The site on this YpoC family protein from Robertmurraya poses a mixed chemical problem. Its helices display leucines and a tyrosine among acidic and polar side chains, so a binder must cover greasy surface while satisfying groups that would otherwise hydrogen-bond with water. The binder here is a nanobody.

Target: MRKNDIQNGFLEWKTIEGRLGELIRIREKQETALLMDKGLSLFYKQLLLVNNMEPNLENKALKELKIKPINVEERLSFIQGRQGSFHSFKQLVELFKELEKQYAKKASLEKF

Starting nanobody: DVQLVESGGGLVQPGGSLRLSCAASGFFLKFSAMGWFRQAPGKEREFIGAIEAKSGSTFYAISEKGRFTISRDNSKNTLYLQMNSLRPEDTAVYYCAKSSYDRLRSVSDVSYWGQGTLVTVSS

Predicted starting complex, target first:
Amino acid sequence: MRKNDIQNGFLEWKTIEGRLGELIRIREKQETALLMDKGLSLFYKQLLLVNNMEPNLENKALKELKIKPINVEERLSFIQGRQGSFHSFKQLVELFKELEKQYAKKASLEKF
Amino acid sequence: DVQLVESGGGLVQPGGSLRLSCAASGFFLKFSAMGWFRQAPGKEREFIGAIEAKSGSTFYAISEKGRFTISRDNSKNTLYLQMNSLRPEDTAVYYCAKSSYDRLRSVSDVSYWGQGTLVTVSS
């Protein structure tokens, strides 16, 4: 069940990523910033889920998480200050890729 | 989803103090530009002050003259407004606000609003 929720979240991100790519291409900054908020909210949820935490019930410090992108605090700080920018979009794409890769590695190891 | 829920409003006598809370969900408050606004009856929403996303530094509208303090508790994902030396003119609905950018200074910077909490300052 949790594995299905995690996979669905990464699929949802792909939809949001595609929409953001379209908005960036046409230089629509306002809708980009708002949709980036939705992407960041999804990343928050995914980060907690891959660490076996309930998304809306747990406010753990980022330093306590075992599965997370490298330098995630600094990268999130950059994004949330500049949510309409192309560079923030690229950073969020990389954060999701890194999180999914780490999750896949952990899931593979847990099959033993 | 981003949600902001204010609480702590109520009736207070002139000269009194009140602390408002804004519980945030669906994002890390620690990395967000957040602030407080208020709206008195018949008036436009007025900026009170904000806390910056990265530094956590605070900025206040000149009109409040040091009576209000904004703080946050990142472990509770909660923003606060401490209001001291309250006057009848401070009677308003108080709103928590989040910006999608790194600074919040006006209504046009706000991406998300809370529902508001009523503060009444009266004898």

Nothing here is measured at the bench: all structures and changes in binding are computed. Numbering runs sequentially along each chain, not by an antibody scheme, and residues are the nanobody's unless assigned to the target. At the start, most contacts come from the binding loops CDR1 and CDR3. Each step modifies the best design so far, and its substitutions are kept only if they improve on it.

## Step 1: positions 54, 98 and 102

In CDR3, K98 forms a salt bridge with target D37, and D102 shares a backbone hydrogen bond with target G81. K54 in CDR2 grazes target S77. What do K54→S, K98→Y and D102→H do?

Result: Computed binding goes down, and the nanobody has no reliable placement. Losing the positive charge opposite target D37 is a plausible cause, though three residues change together.

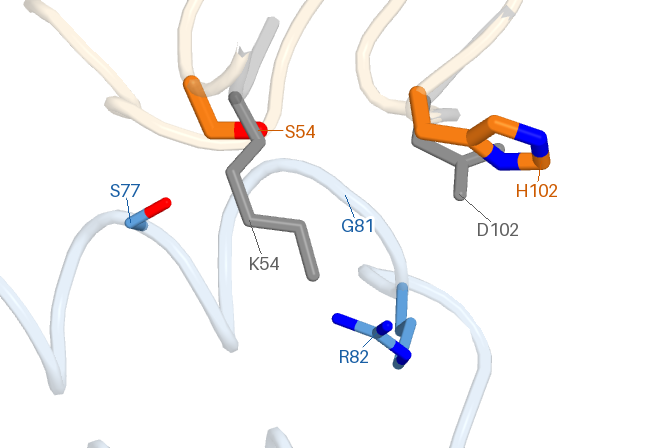
D102→H and K54→S are overlaid on the earlier pose near target S77, G81 and R82, with old side chains gray, new ones orange and target residues blue. Here and below, any dashes link polar atoms that lie close in one sampled model; the text counts only contacts that most of the models share.

## Step 2: positions 31 and 100

F31 in CDR1 lies against target L62, E73, L76, S77 and Q80, while S100 in CDR3 hydrogen-bonds to target D37. How do F31→S and S100→N fare?

Result: The pair is disfavored by the calculation, which finds no convincing binding mode. Serine probably cannot cover the surface that the phenyl ring buries.

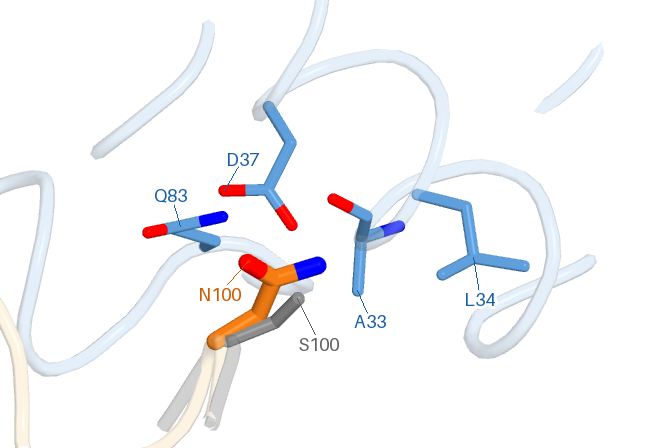
S100→N is overlaid on the earlier pose beside target A33, L34, D37 and Q83.

## Step 3: positions 31 and 111

F31→H changes the ring facing target L62 and L76. S111→V replaces a CDR3 serine that brushes target L34 and D37. What follows?

Result: This variant comes out behind in the prediction, and its position is uncertain. Histidine is smaller and more polar than phenylalanine, so it may suit the leucines less well.

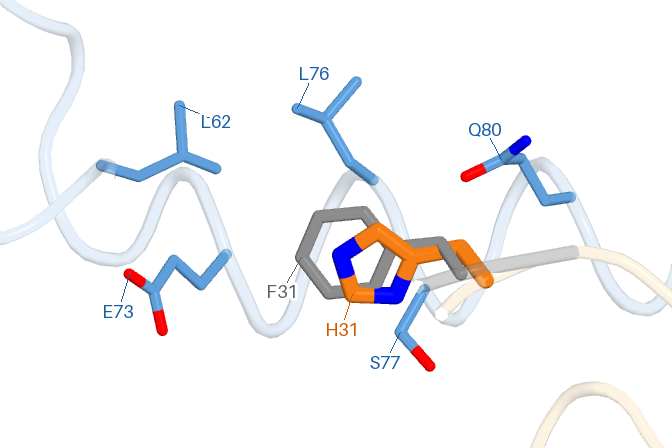
F31→H is shown with target L62, E73, L76, S77 and Q80.

## Step 4: positions 26 and 111

The backbone of G26 in CDR1 hydrogen-bonds to target S41, and S111 just reaches target L34 and D37. What happens with G26→L and S111→R?

Result: Computed binding is about unchanged, so the starting design stays. L26 keeps the backbone bond and meets target Y44 and P55, while R111 rests on target L34 and forms a salt bridge with target D37. Backbone bonds from D1 to target S41 and from D102 to target G81 disappear, perhaps cancelling the gains.

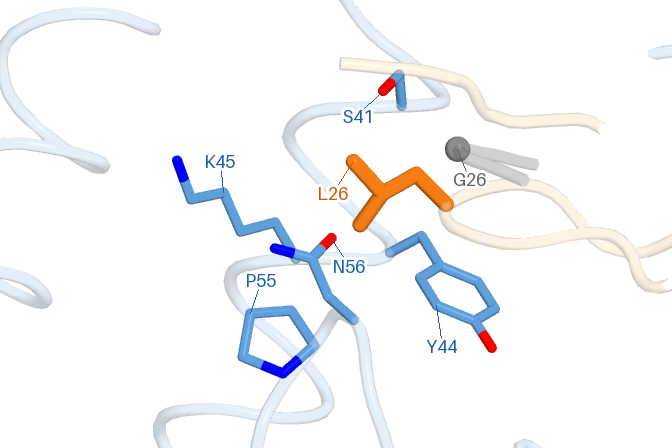
G26→L appears beside target S41, Y44, K45, P55 and N56.

## Step 5: positions 27, 31 and 111

F27 in CDR1 skims target Y44 and Q80, F31 covers target L62 and L76, and S111 lies near target D37. How does the design respond to F27→I, F31→G and S111→Y?

Result: It becomes a poorer predicted binder, with no dependable pose. Glycine removes the whole side chain at position 31, probably the costliest of these changes.

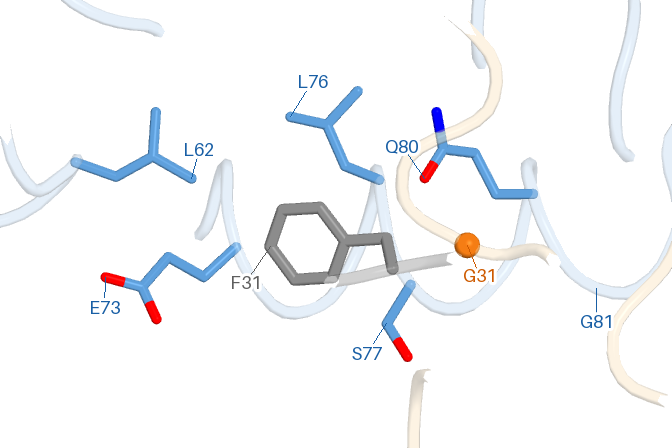
F31→G is overlaid on the earlier pose among target L62, E73, L76, S77 and Q80.

## Step 6: positions 28 and 31

F28 in CDR1 presses against target Y44 and shares target L62 and L76 with F31. What is the effect of F28→M with F31→T?

Result: Computed binding falls, and the complex cannot be modelled with confidence. Removing both rings likely leaves the target's leucines poorly covered.

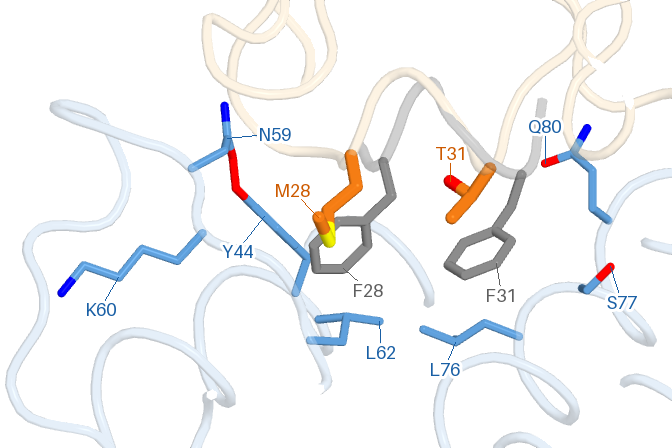
F28→M and F31→T are drawn with target Y44, L62, L76, S77 and Q80.

## Step 7: positions 31 and 98

F31→T replaces the ring over target L62 and L76, and K98→R alters the salt-bridge partner of target D37. Where does this pair land?

Result: It lands behind the starting design in the prediction, without a settled pose. Arginine preserves the charge, so suspicion falls mainly on the small, polar threonine, although arginine's bulk could also matter.

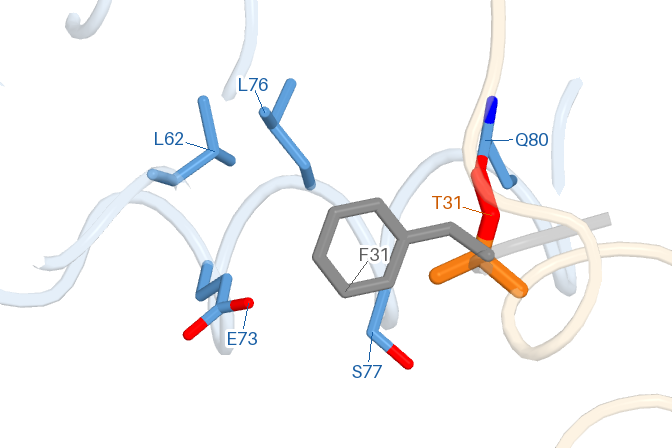
F31→T is shown against target L62, E73, L76, S77 and Q80.

## Step 8: positions 26 and 108

G26 holds target S41 through its backbone, while S108 in CDR3 has no lasting target contact. What comes of G26→Y and S108→G?

Result: Computed binding goes up, and both substitutions are carried forward. Y26 retains the backbone bond, lies against target K45 and N56, and hydrogen-bonds to the latter. Elsewhere, S100 gains a backbone bond to target Q83 as D102 loses its bond to target G81. Tyrosine's ring and hydroxyl plausibly suit this polar patch, but G108, still away from the target, could contribute through loop shape.

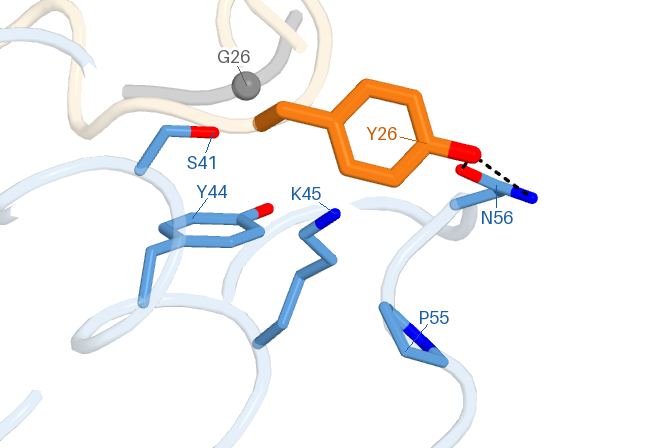
G26→Y appears beside target S41, Y44, K45, P55 and N56.

## Step 9: positions 30 and 100

K30 in CDR1 forms a salt bridge with target E73. S100 now touches target A33 and hydrogen-bonds to target D37 and Q83. What do K30→E and S100→G bring?

Result: The pair is strongly favored by the calculation and joins the best design so far. E30 has no steady partner, while G100 bonds backbone to backbone with target Q83. Framework residue V2 settles against target D37, and Y26 trades its bond to target S41 for packing against that residue and target P55. Glycine may let CDR3 sit more comfortably, but the contacts do not readily explain so large a gain.

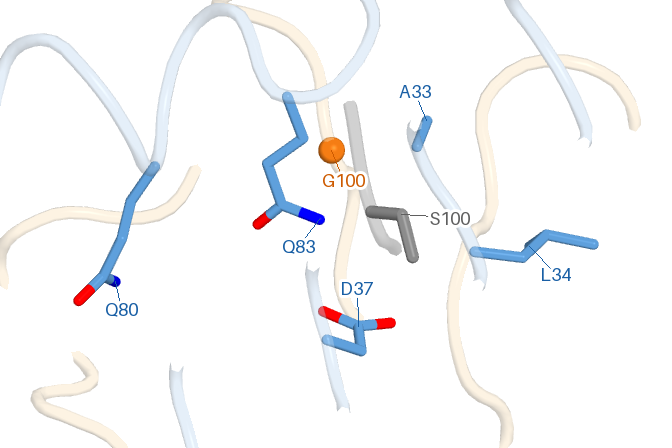
S100→G is shown with target A33, L34, D37, Q80 and Q83.

## Step 10: positions 31, 32 and 101

F31 covers target L62 and L76, its neighbour S32 hydrogen-bonds to target Q80, and Y101 in CDR3 lightly touches the region around target A33. How do F31→H, S32→Y and Y101→L fare?

Result: Computed binding drops steeply, and no trustworthy pose emerges. Histidine may again weaken the hydrophobic contact, and tyrosine may crowd the space that serine occupies.

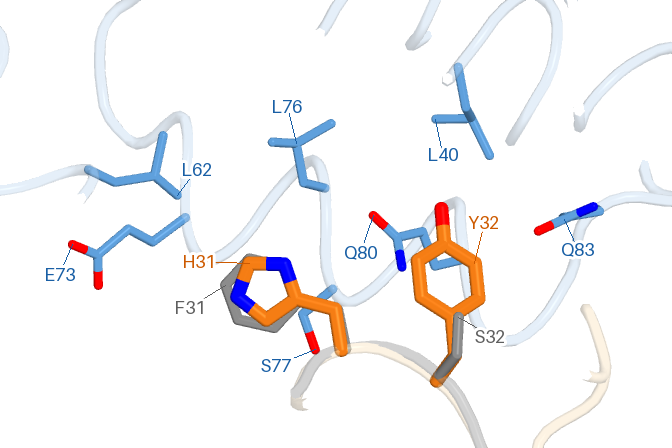
F31→H and S32→Y are overlaid on the earlier pose near target L40, L62, L76, Q80 and Q83.

## Step 11: positions 26, 31 and 54

Y26 rests on target S41, K45, P55 and N56, F31 sits on the leucine patch, and K54 grazes target S77. What happens with Y26→S, F31→N and K54→S?

Result: This is a far poorer predicted binder, with no clear placement. Exchanging two aromatic side chains for small polar ones probably sacrifices much buried surface.

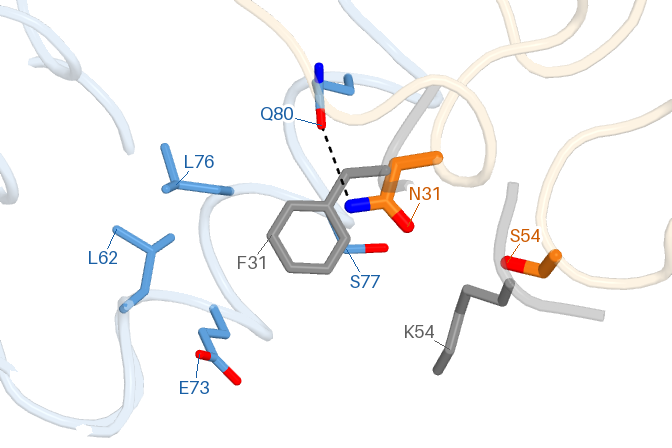
F31→N and K54→S are drawn with target L62, E73, L76, S77 and Q80.

## Step 12: positions 31 and 110

F31 spans target L62, E73, L76, S77 and Q80, while V110 in CDR3 just reaches target L34. What do the hydrophobic exchanges F31→L and V110→W do?

Result: The variant comes out far behind in the prediction, and the nanobody shifts. L31 keeps only the target's two leucines, and W110 finds no stable contact. This suggests that position 31 needs the reach and flat shape of a ring as well as greasiness.

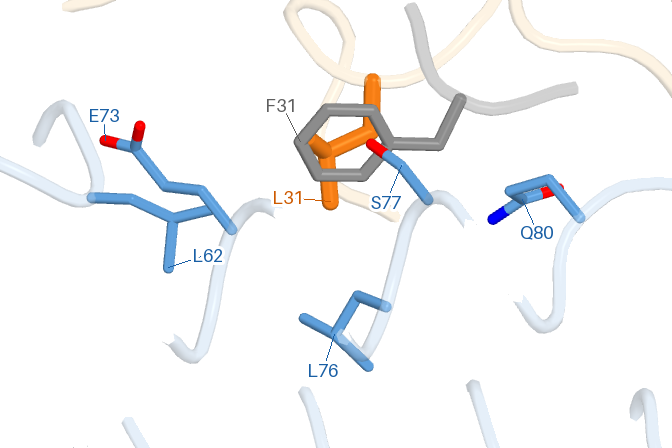
F31→L is shown among target L62, E73, L76, S77 and Q80.

## Step 13: positions 54 and 111

K54 brushes target S77, and S111 now hydrogen-bonds to target D37. What follows from K54→F and S111→R?

Result: The calculation strongly disfavors them. Yet F54 meets target S77, and R111 makes a salt bridge with target D37 and a hydrogen bond to target Q83. Losses elsewhere, including V2 against target D37 and the bond from D1 to target S41, may outweigh these additions. R111 is also present in the neutral step 4, so the cause remains unclear.

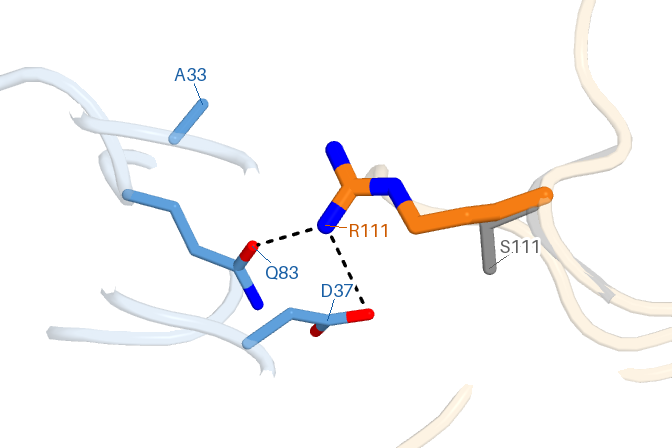
S111→R is shown near target A33, D37 and Q83, with the earlier binder overlaid on the new pose.

## Step 14: positions 27 and 31

F27 makes glancing contact with target Y44 and Q80, and F31 lies over target L62 and L76. How do F27→Y and F31→I compare?

Result: Computed binding goes down sharply, leaving the pose in doubt. Branched isoleucine, like leucine, may be a poor match for a surface that accommodates a flat ring.

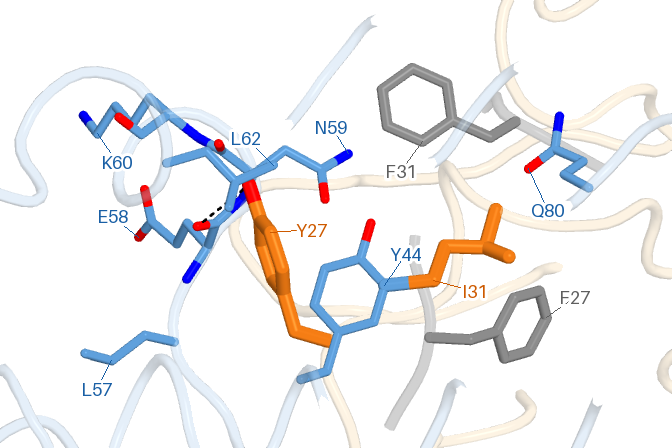
F31→I and F27→Y appear with target Y44, L57, N59, L62 and Q80.

## Step 15: positions 26 and 31

Y26→G removes the ring lying on target S41, K45, P55 and N56. F31→Y adds a hydroxyl to the ring at the leucine patch. What is their effect?

Result: The variant is a poorer predicted binder. G26 only skims the target, while Y31 keeps target L76, S77 and Q80 but loses target L62 and E73. The hydroxyl may be awkward to bury, though either substitution could be responsible.

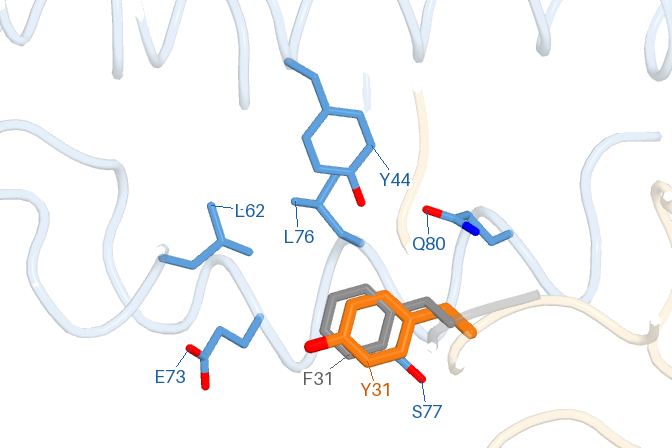
F31→Y is drawn with target Y44, L62, E73, L76, S77 and Q80.

## Step 16: positions 26, 28 and 111

Y26 covers the patch around target P55, F28 contacts target Y44, L47, L62 and L76, and S111 hydrogen-bonds to target D37. What comes of Y26→G, F28→V and S111→T?

Result: The trio comes out ahead in the prediction and is kept. G26 makes little contact, and V28 retains just target Y44 and a backbone bond to target Q80. T111 preserves the bond to target D37 while adding contact with target A33 and L34, and Y101 also settles on target A33. Threonine's extra methyl group may supply the gain, though it is not tested alone. Because Y26→G is tolerated here, F31→Y becomes the likelier culprit in step 15.

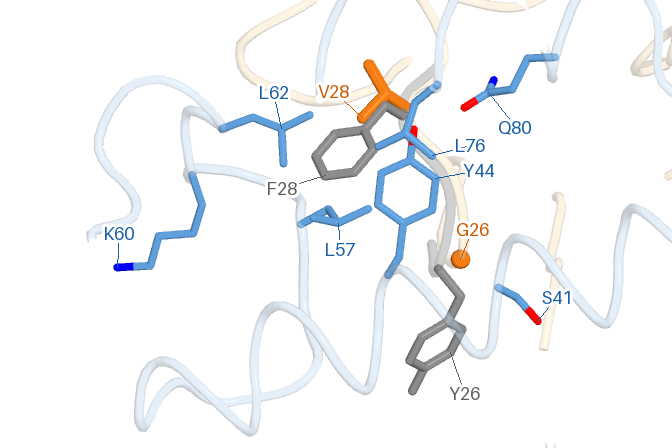
F28→V and Y26→G are shown with target S41, Y44, L57, L62, L76 and Q80.

## Step 17: positions 32 and 101

S32 hydrogen-bonds to target Q80, while Y101 hydrogen-bonds to target Q30 and leans on target A33. How do S32→R and Y101→F fare?

Result: Computed binding falls a long way, with no reliable pose. Arginine may be too large for position 32, as suspected for tyrosine, and phenylalanine has no hydroxyl to offer target Q30.

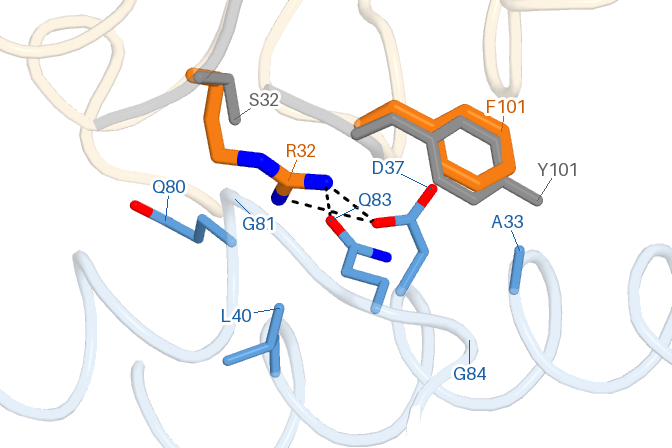
Y101→F and S32→R appear near target A33, D37, L40, Q80 and Q83.

## Step 18: positions 100 and 101

G100 pairs its backbone with that of target Q83, and Y101 engages target Q30 and A33. What happens with G100→T and Y101→N?

Result: The pair is heavily disfavored by the calculation. T100 keeps the backbone bond and contacts target A33 and Q83, but N101 only grazes target Q80 and G81, and T111 loses target A33 and its bond to target D37. T100 may displace T111, compounding the loss of the tyrosine.

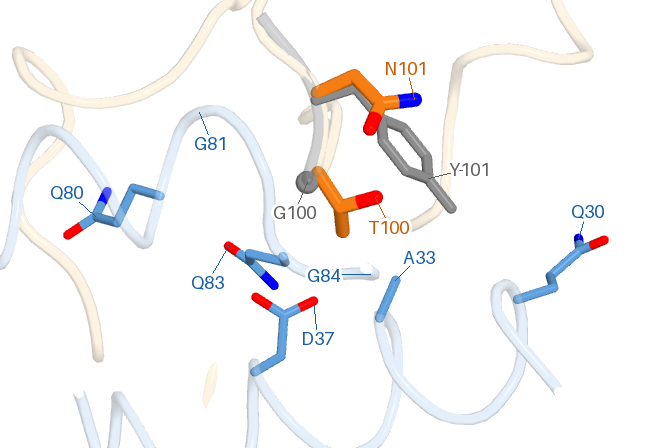
G100→T and Y101→N are drawn with target Q30, A33, D37, Q80, G81 and Q83.

## What this target wants

The best design overall comes from step 16 and is a far better predicted binder than the start. It carries F28→V, K30→E, S100→G, S108→G and S111→T, with position 26 back at glycine.

Final nanobody: DVQLVESGGGLVQPGGSLRLSCAASGFVLEFSAMGWFRQAPGKEREFIGAIEAKSGSTFYAISEKGRFTISRDNSKNTLYLQMNSLRPEDTAVYYCAKSGYDRLRSVGDVTYWGQGTLVTVSS

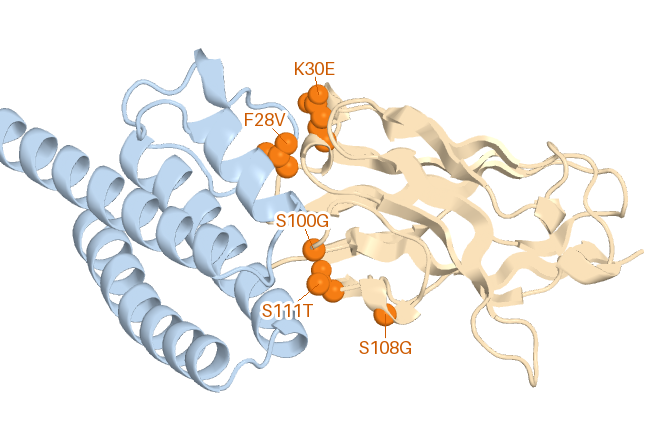
The final complex shows the target in pale blue and the binder in pale orange, with side chains that differ from the start as orange spheres.

In CDR1, the predictions favor phenylalanine at 31, spanning target L62, E73, L76, S77 and Q80. Every variant that replaces it falls behind, although each also carries another substitution. Beside it, they favor a small hydrogen-bonding serine at 32 for target Q80. Positions 26 and 28 can do without rings, and the salt bridge from position 30 is dispensable.

In CDR3, the predictions favor lysine at 98 to pair with target D37, and threonine at 111 to bond with the same acid while touching target A33 and L34. Glycine at 100 meets the backbone of target Q83, tyrosine at 101 serves target Q30 and A33, and the backbone of D102 holds target G81.

The calculations argue against smaller, aliphatic or more polar residues at 31 and, more tentatively, against bulk at 32 or 100. They also caution against judging a substitution by its new contacts alone, since a local gain can come with losses elsewhere in the interface.